The target was a carrier domain-containing protein from Actinomycetes, and the sequence used may represent a single domain of it. Its binding site was largely helical, combining leucine, methionine and aromatic side chains with polar residues that included several arginines. All structures and binding effects described here were computed, and none was measured.

Target sequence: MLETIAAVWAEELDVAQVRPQDGFFELGGHSLTALRVVYRVRDEFSVDLSLRDLMASRTLADFVSTVRAAAETPARPVVALVGRRGTR

Starting design, a 63-residue minibinder: QSKKSKKRRIKELLRIADALASIARQVNDLIRKNGGASPEIIDLFNRLTDAAEEALKEVLRSQ

A model of the two together, with the target as the first chain:
């Protein structure tokens, strides 16, 4: 998860690498690049994210923790209901 | 004329989104410095970031 999200930040920010302690806006991020990151991470991990989640994160590590927490919360509960009868 | 007007609107939306995001970052920096904030200040942060996102969605939609 961290490696994938770090690569997304690096690509959108046009930098060689991003460390866990680096801040998105300190590395030259702006509002449109931030939203592109949010949408790419949302799609990659099938999580409910918004611009707020990135804006609230001081560092890459903070943002990864937010994404990990969102991934633990079911975004699509309807599919799970059908597949759970008699198994687990 | 319509095309020129649309370009101006998109430029304004980007400028507004960047301004809203900048203010939201300043609000968040204050929240972090103080070790928290009132529900009203947290709501201000949330509303600023939501407004920035709405403006940016409009930019992406007009491509």
């Amino acid at each position: 998860m961290l490696e994938t999200i770090a690569a997304v930040w690096a690509e959108e920010l046009d930098v060689a690498q991003v460390r866990p302690q680096d801040g998105f806006f300190e590395l030259g991020g702006h509002s449109l690049t931030a939203l592109r990151v949010v949408y790419r991470v949302r799609d990659e991990f099938s999580v409910d994210l918004s611009l707020r989640d990135l804006m609230a994160s001081r560092t890459l590590a903070d943002f990864v923790s937010t994404v990990r927490a969102a991934a633990e919360t079911p975004a699509r509960p309807v599919v799970a209901l059908v597949g759970r009868r008699g198994t687990r | 004329q319509s095309k020129k007007s649309k370009k101006r609107r998109i430029k304004e939306l980007l400028r507004i989104a960047d301004a809203l995001a900048s203010i939201a970052r300043q609000v968040n920096d204050l929240i972090r410095k103080n070790g928290g904030a009132s529900p009203e200040i947290i709501d201000l942060f949330n509303r600023l970031t939501d407004a920035a996102e709405e403006a940016l969605k409009e930019v992406l939609r007009s491509q």

Below, target residues are always labelled as such, and all other residues and all mutations belong to the binder. In the starting model, binder helix 1 ran from target S31 and L32, past target F25 and M55, to target R58. Helix 2 met target R52, M55 and A56 through its earlier turns and target S31, L32, L35, Y39 and L51 through its later ones.

In trial 1, N28F was predicted to be neutral for binding to the target. N28, in helix 1, had formed a hydrogen bond to the backbone of target M55, whereas the phenylalanine rested against target A56. The new nonpolar contact may have roughly repaid the lost polar one, and the starting design was retained.

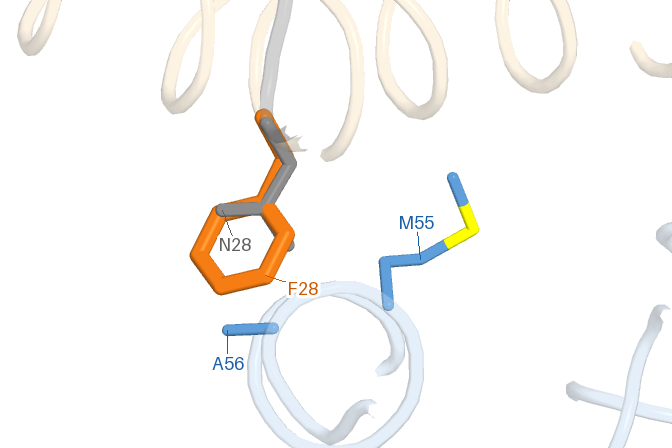
N28F beside target M55 and A56, with the old side chain in gray, the new one in orange and target residues in blue. In every panel, a dashed line is a polar contact in that particular model; some don't hold up in repeat predictions, and the text doesn't count them.

In trial 2, the binder with E53I was predicted to underperform the starting design by a wide margin. E53, in helix 2, had lain against target L35 and L51 while hydrogen bonding to the backbone of the latter. With isoleucine, the binder could not be placed reliably on the target, possibly because a hydrocarbon side chain cannot accept that bond. The mutation was discarded.

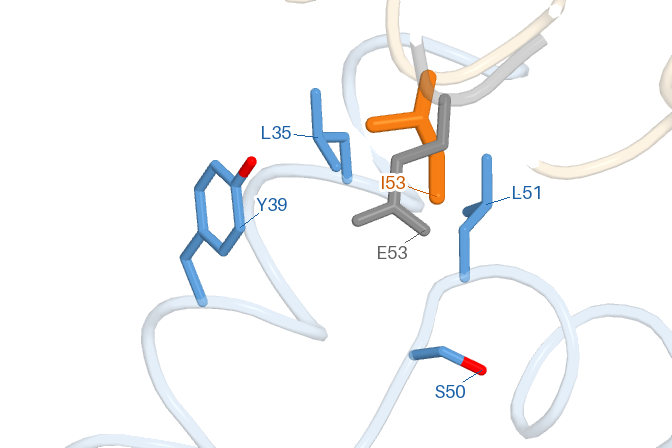
E53I with target L35, Y39, S50 and L51.

After N46A, in trial 3, the computed affinity held. In helix 2, N46 had both touched and hydrogen bonded to target R52, and alanine kept the contact without the bond. That bond therefore appeared to contribute little, as is common where water competes for polar groups. The starting design remained the best design so far.

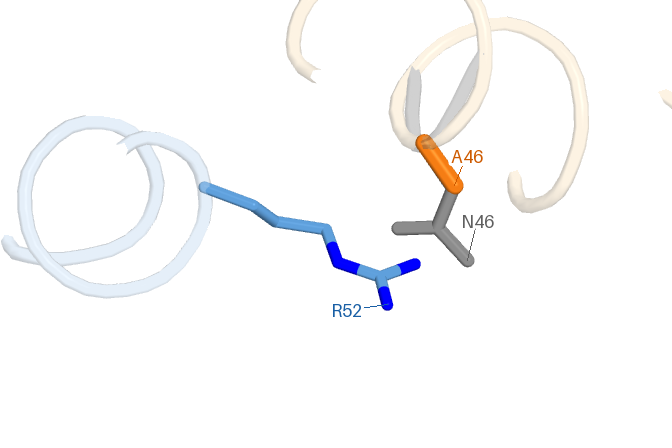
N46A next to target R52.

Trial 4 combined L14K and L56H, which together were strongly detrimental to predicted binding. L14 in helix 1 had contacted target L32, and L56 in helix 2 had sat against target S31, L32 and L35. The variant yielded no dependable model of the complex and was dropped. Charged or polar side chains probably suited this leucine-rich patch poorly, although the two effects could not be separated.

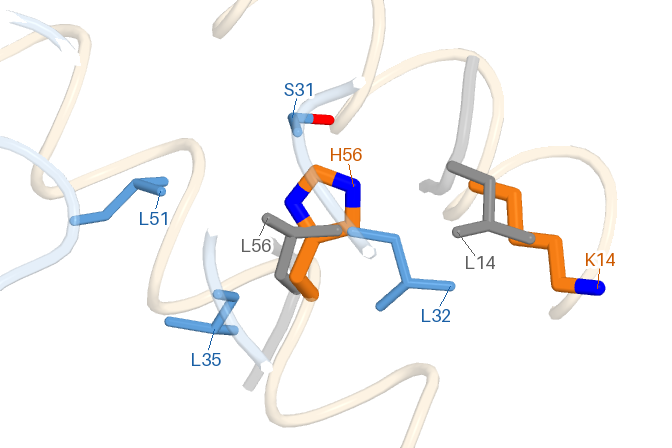
L14K and L56H with target S31, L32, L35 and L51.

In trial 5, the binder with L56F was predicted to fall far short of the starting design. Where leucine had fitted against target S31, L32 and L35, phenylalanine left the binding arrangement uncertain, and it was not kept. Since both residues are hydrophobic, the result suggested a constraint of shape, with a rigid ring too bulky for the space.

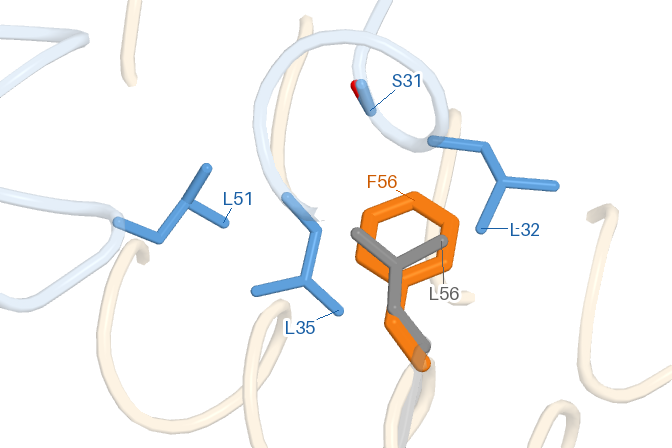
L56F among target S31, L32, L35 and L51.

As a result of E53F, in trial 6, modelled affinity decreased sharply. No reliable complex emerged to show what replaced the glutamate's contacts with target L35 and L51, and the mutation was rejected. A branched and an aromatic hydrophobe had now fared alike here, consistent with a need for the hydrogen bond to the backbone of target L51.

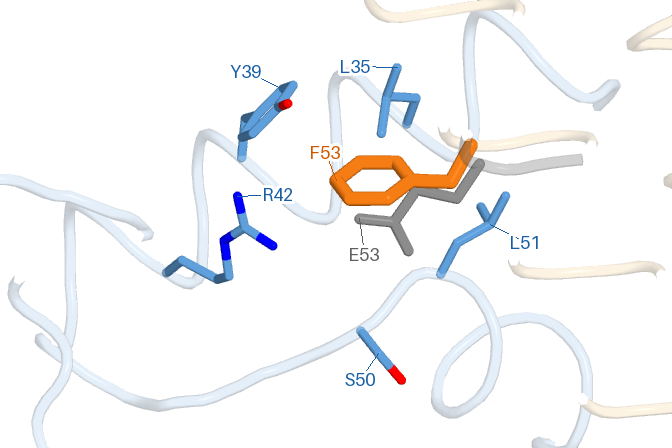
E53F with target L35, Y39, R42, S50 and L51.

In trial 7, A21V was beneficial for predicted binding. A21, in helix 1, had only grazed target S31 and M55, whereas valine packed against both and also reached target F25. Its additional methyl groups probably filled space left empty by alanine. Elsewhere, the C-terminal Q63 gained a hydrogen bond to target R36. This variant became the best design so far.

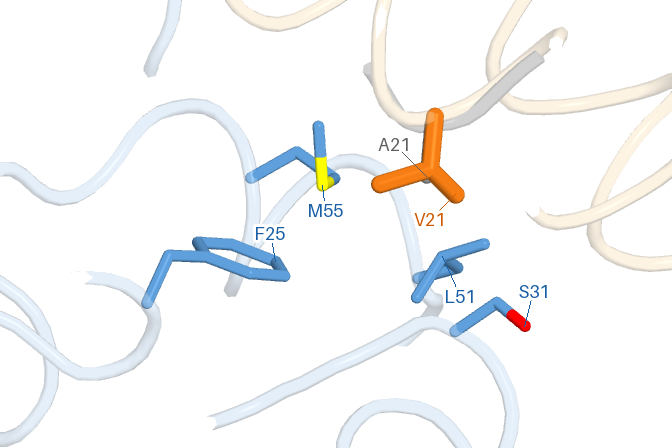
A21V with target F25, S31, L51 and M55, the old binder superimposed on the new pose.

In trial 8, the binder with N28F and N46A added was predicted to outbind the best design so far. F28 again exchanged a hydrogen bond to the backbone of target M55 for contact with target A56. A46 touched target R52 without the asparagine's hydrogen bond, and D50 lost its salt bridge to the same arginine. Neither mutation had helped alone in the starting design, and the contacts did not reveal whether the gain arose from their pairing or from the presence of V21. Both were carried forward with A21V.

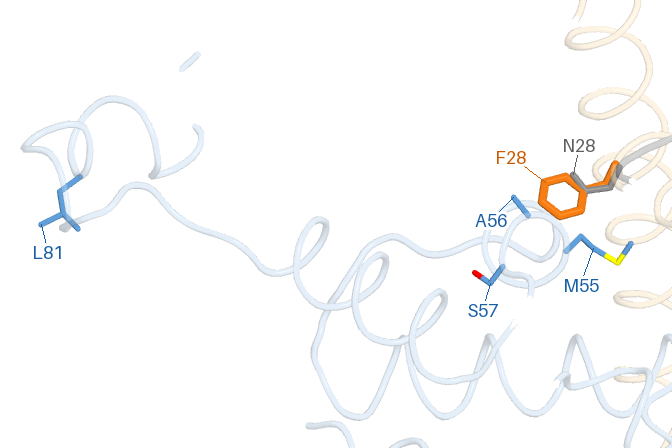
N28F with target M55, A56, S57 and L81.

With R25K and D50I, in trial 9, expected affinity fell steeply. In the best design so far, R25 of helix 1 lay across target F25 and M55 and formed a salt bridge with target E26, while D50 of helix 2 scarcely reached target R52. The variant had no well-defined placement and was set aside. Lysine keeps the charge but lacks arginine's flat guanidinium group, which may have mattered, though D50I could also have been responsible.

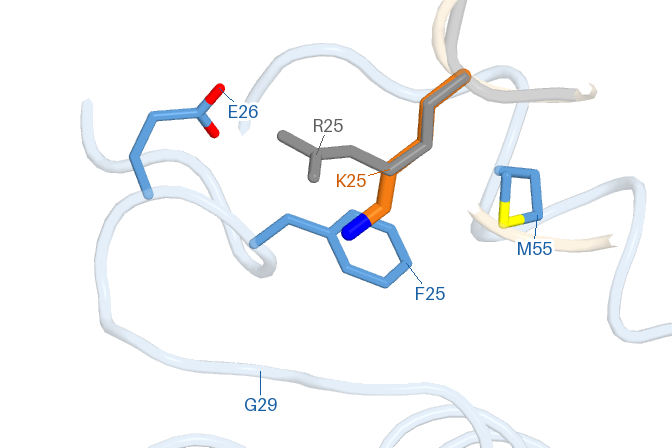
R25K with target F25, E26, G29 and M55, the variant superimposed on the earlier design's pose.

In trial 10, L14I was neutral for modelled binding. By this stage L14 made only marginal contact with target S31 and L32, and isoleucine did the same, while D18 gained a hydrogen bond to the backbone of target S31. This peripheral position seemed to tolerate a similar hydrophobe, but the mutation was not adopted.

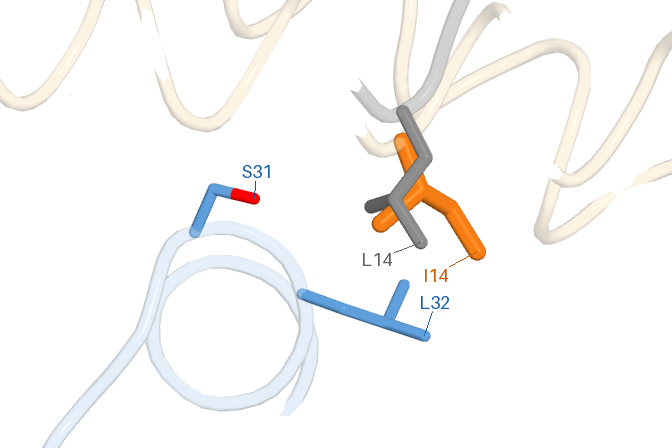
L14I near target S31 and L32.

In trial 11, the binder with A46S and L60F, both in helix 2, was computed to underperform the best design so far. Serine restored a hydrogen bond to target R52, F60 met target L32, L35 and Y39 as leucine had, and D18 bonded to the backbone of target S31. However, the hydrogen bonds from E53 to target Y39 and from Q63 to target R36 disappeared, as did the contact of V59 with target L32. The larger ring may have displaced its neighbours, but it was not tested alone. Neither mutation was kept.

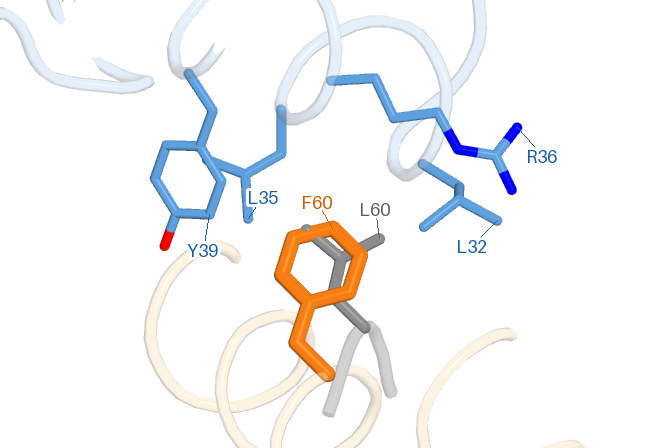
L60F with target L32, L35, R36 and Y39.

Following K7R and K33A, in trial 12, predicted affinity was essentially unchanged. Neither helix 1 position engaged the target consistently before or after mutation, and both lysines were retained. The hydrogen bond from E53 to target Y39 was lost here too, which suggested that it was dispensable.

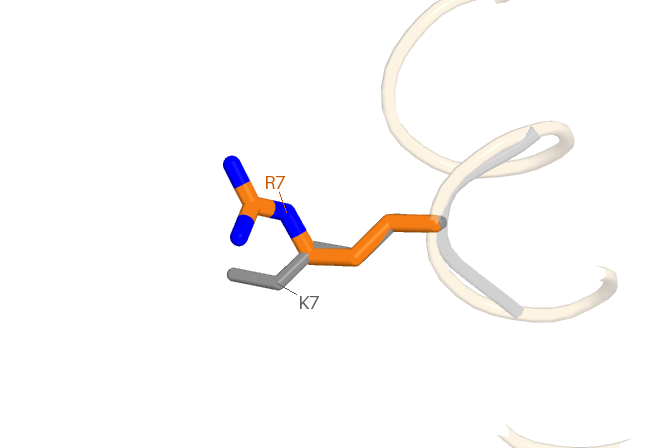
K7R with the old binder superimposed on the new pose and no target residue near enough to draw.

In trial 13, D18P was detrimental to computed binding. D18 had hydrogen bonded to target S31, which proline merely brushed, and the interactions of E53 with target Y39 and of V59 with target L32 were also lost. Proline lacks both a polar side chain and a backbone amide hydrogen, so it may have distorted helix 1 as well as removing the bond. The aspartate stayed.

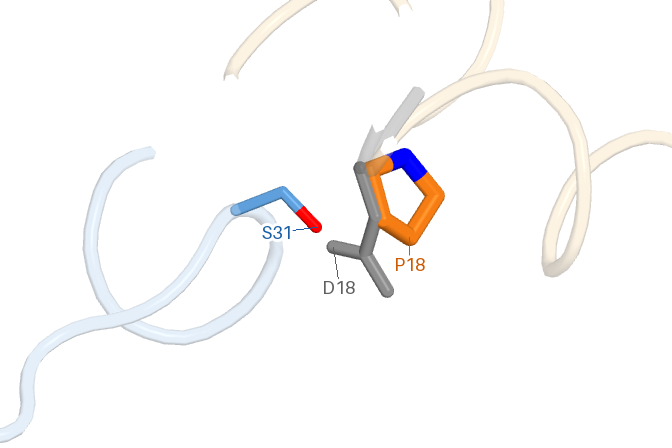
D18P beside target S31.

In trial 14, the binder with K7R and V27T was predicted to match the best design so far. Neither the old nor the new residues at these helix 1 positions made persistent contact with the target. D50 regained its salt bridge with target R52 without evident benefit, and the pair was not carried forward.

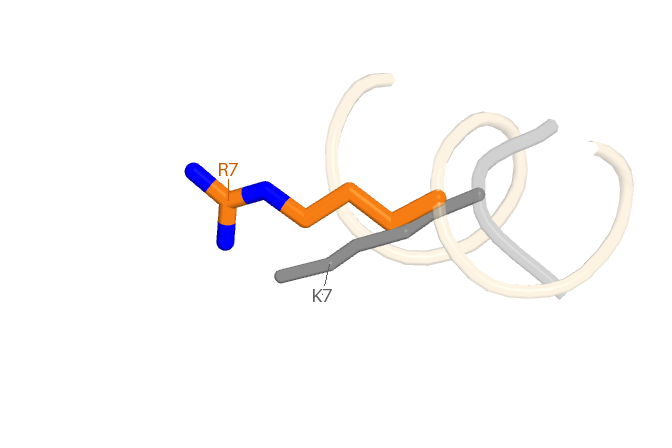
K7R, with no target residue close enough to be shown.

As a result of A46W and T49D, in trial 15, modelled affinity decreased greatly. In helix 2, A46 had touched target R52, and T49 target R52 and M55. The new residues kept these contacts, and D49 added a salt bridge to target R52 and a hydrogen bond to its backbone. W46 also reached target V82, R84 and R85 near the C terminus and bonded to the backbone of target V82, a residue that I31 and I42 now met too. Meanwhile, F45 separated from target M55 and A56, and E53 from target L35. The added interactions apparently could not replace this central packing, though neither mutation could be blamed individually. Both were discarded.

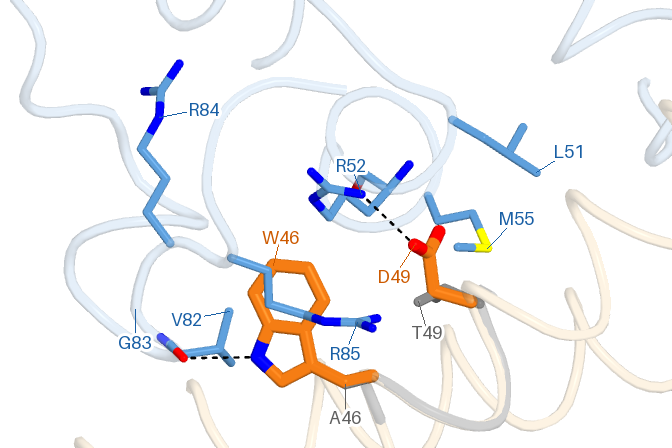
A46W and T49D with target L51, R52, M55 and V82 to R85, the old binder superimposed on the new pose.

In trial 16, K57Q was expected to be neutral for binding. K57 in helix 2 had leaned on target Y39, and glutamine hydrogen bonded to it instead. D18 gained a bond to the backbone of target S31, while V59 lost contact with target L32. These exchanges may have balanced out, and lysine was retained.

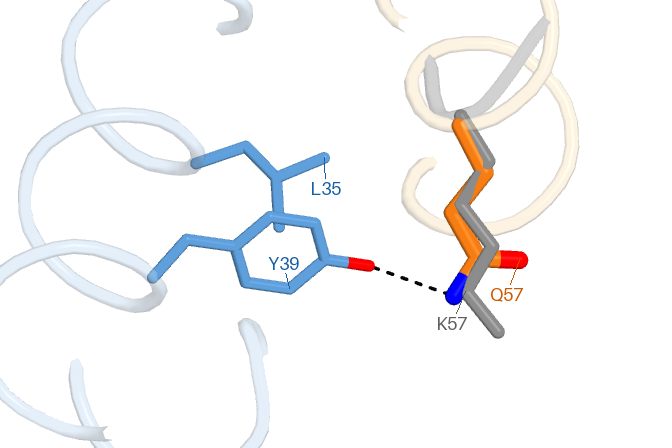
K57Q with target L35 and Y39.

In trial 17, the binder with A51E roughly equalled the best design so far in predicted binding. Neither alanine nor glutamate at this helix 2 position made lasting contact with the target, which probably explained why the added charge mattered little. The mutation was not adopted.

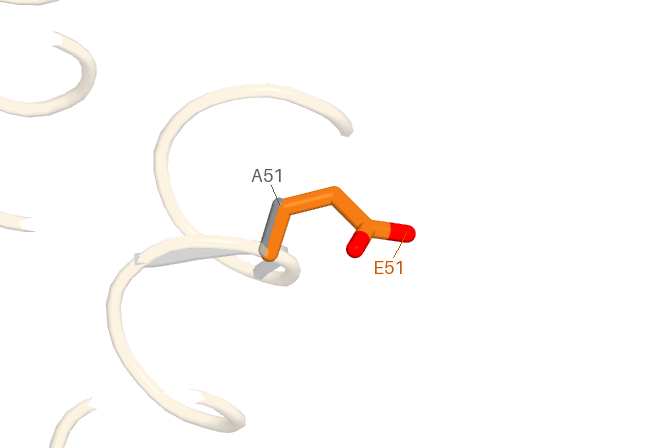
A51E with the old binder superimposed on the new pose and no target residue within drawing range.

The best design overall was that of trial 8, carrying A21V, N28F and N46A. It was predicted to bind better than the starting design, and its interface was modelled with confidence.

Final design: QSKKSKKRRIKELLRIADALVSIARQVFDLIRKNGGASPEIIDLFARLTDAAEEALKEVLRSQ

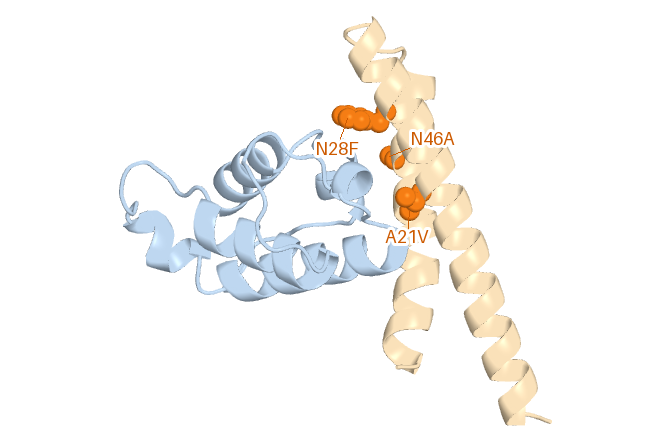
The whole final complex, with the target in pale blue, the binder in pale orange and side chains that differ from the start as orange spheres.

Taken together, the predictions favored closely fitted nonpolar side chains supported by selected polar contacts. Around target F25 and M55, they favored valine over alanine at position 21, alongside A24 and an R25 that paired with target E26. F45 and T49 covered target R52 and M55, while an aromatic residue at 28 and a small one at 46 helped when introduced together in the presence of V21. Around target L32 and L35, the preferred design had leucines at 56 and 60, flanked by hydrogen-bonding carboxylates from D18 to target S31 and from E53 to the backbone of target L51.

The predictions disfavored hydrophobic replacements for E53, phenylalanine at 56 and proline at 18. On the less specific evidence of paired mutations, they also argued against polar residues at 14 and 56, R25K with D50I, A46S with L60F, and a bulky residue at 46 with a charge at 49. Changes away from the interface made little difference, and extra hydrogen bonds or salt bridges to target R52 brought no evident advantage. Preserving the snug fit around target M55, L32 and L35 appeared to matter more for predicted binding.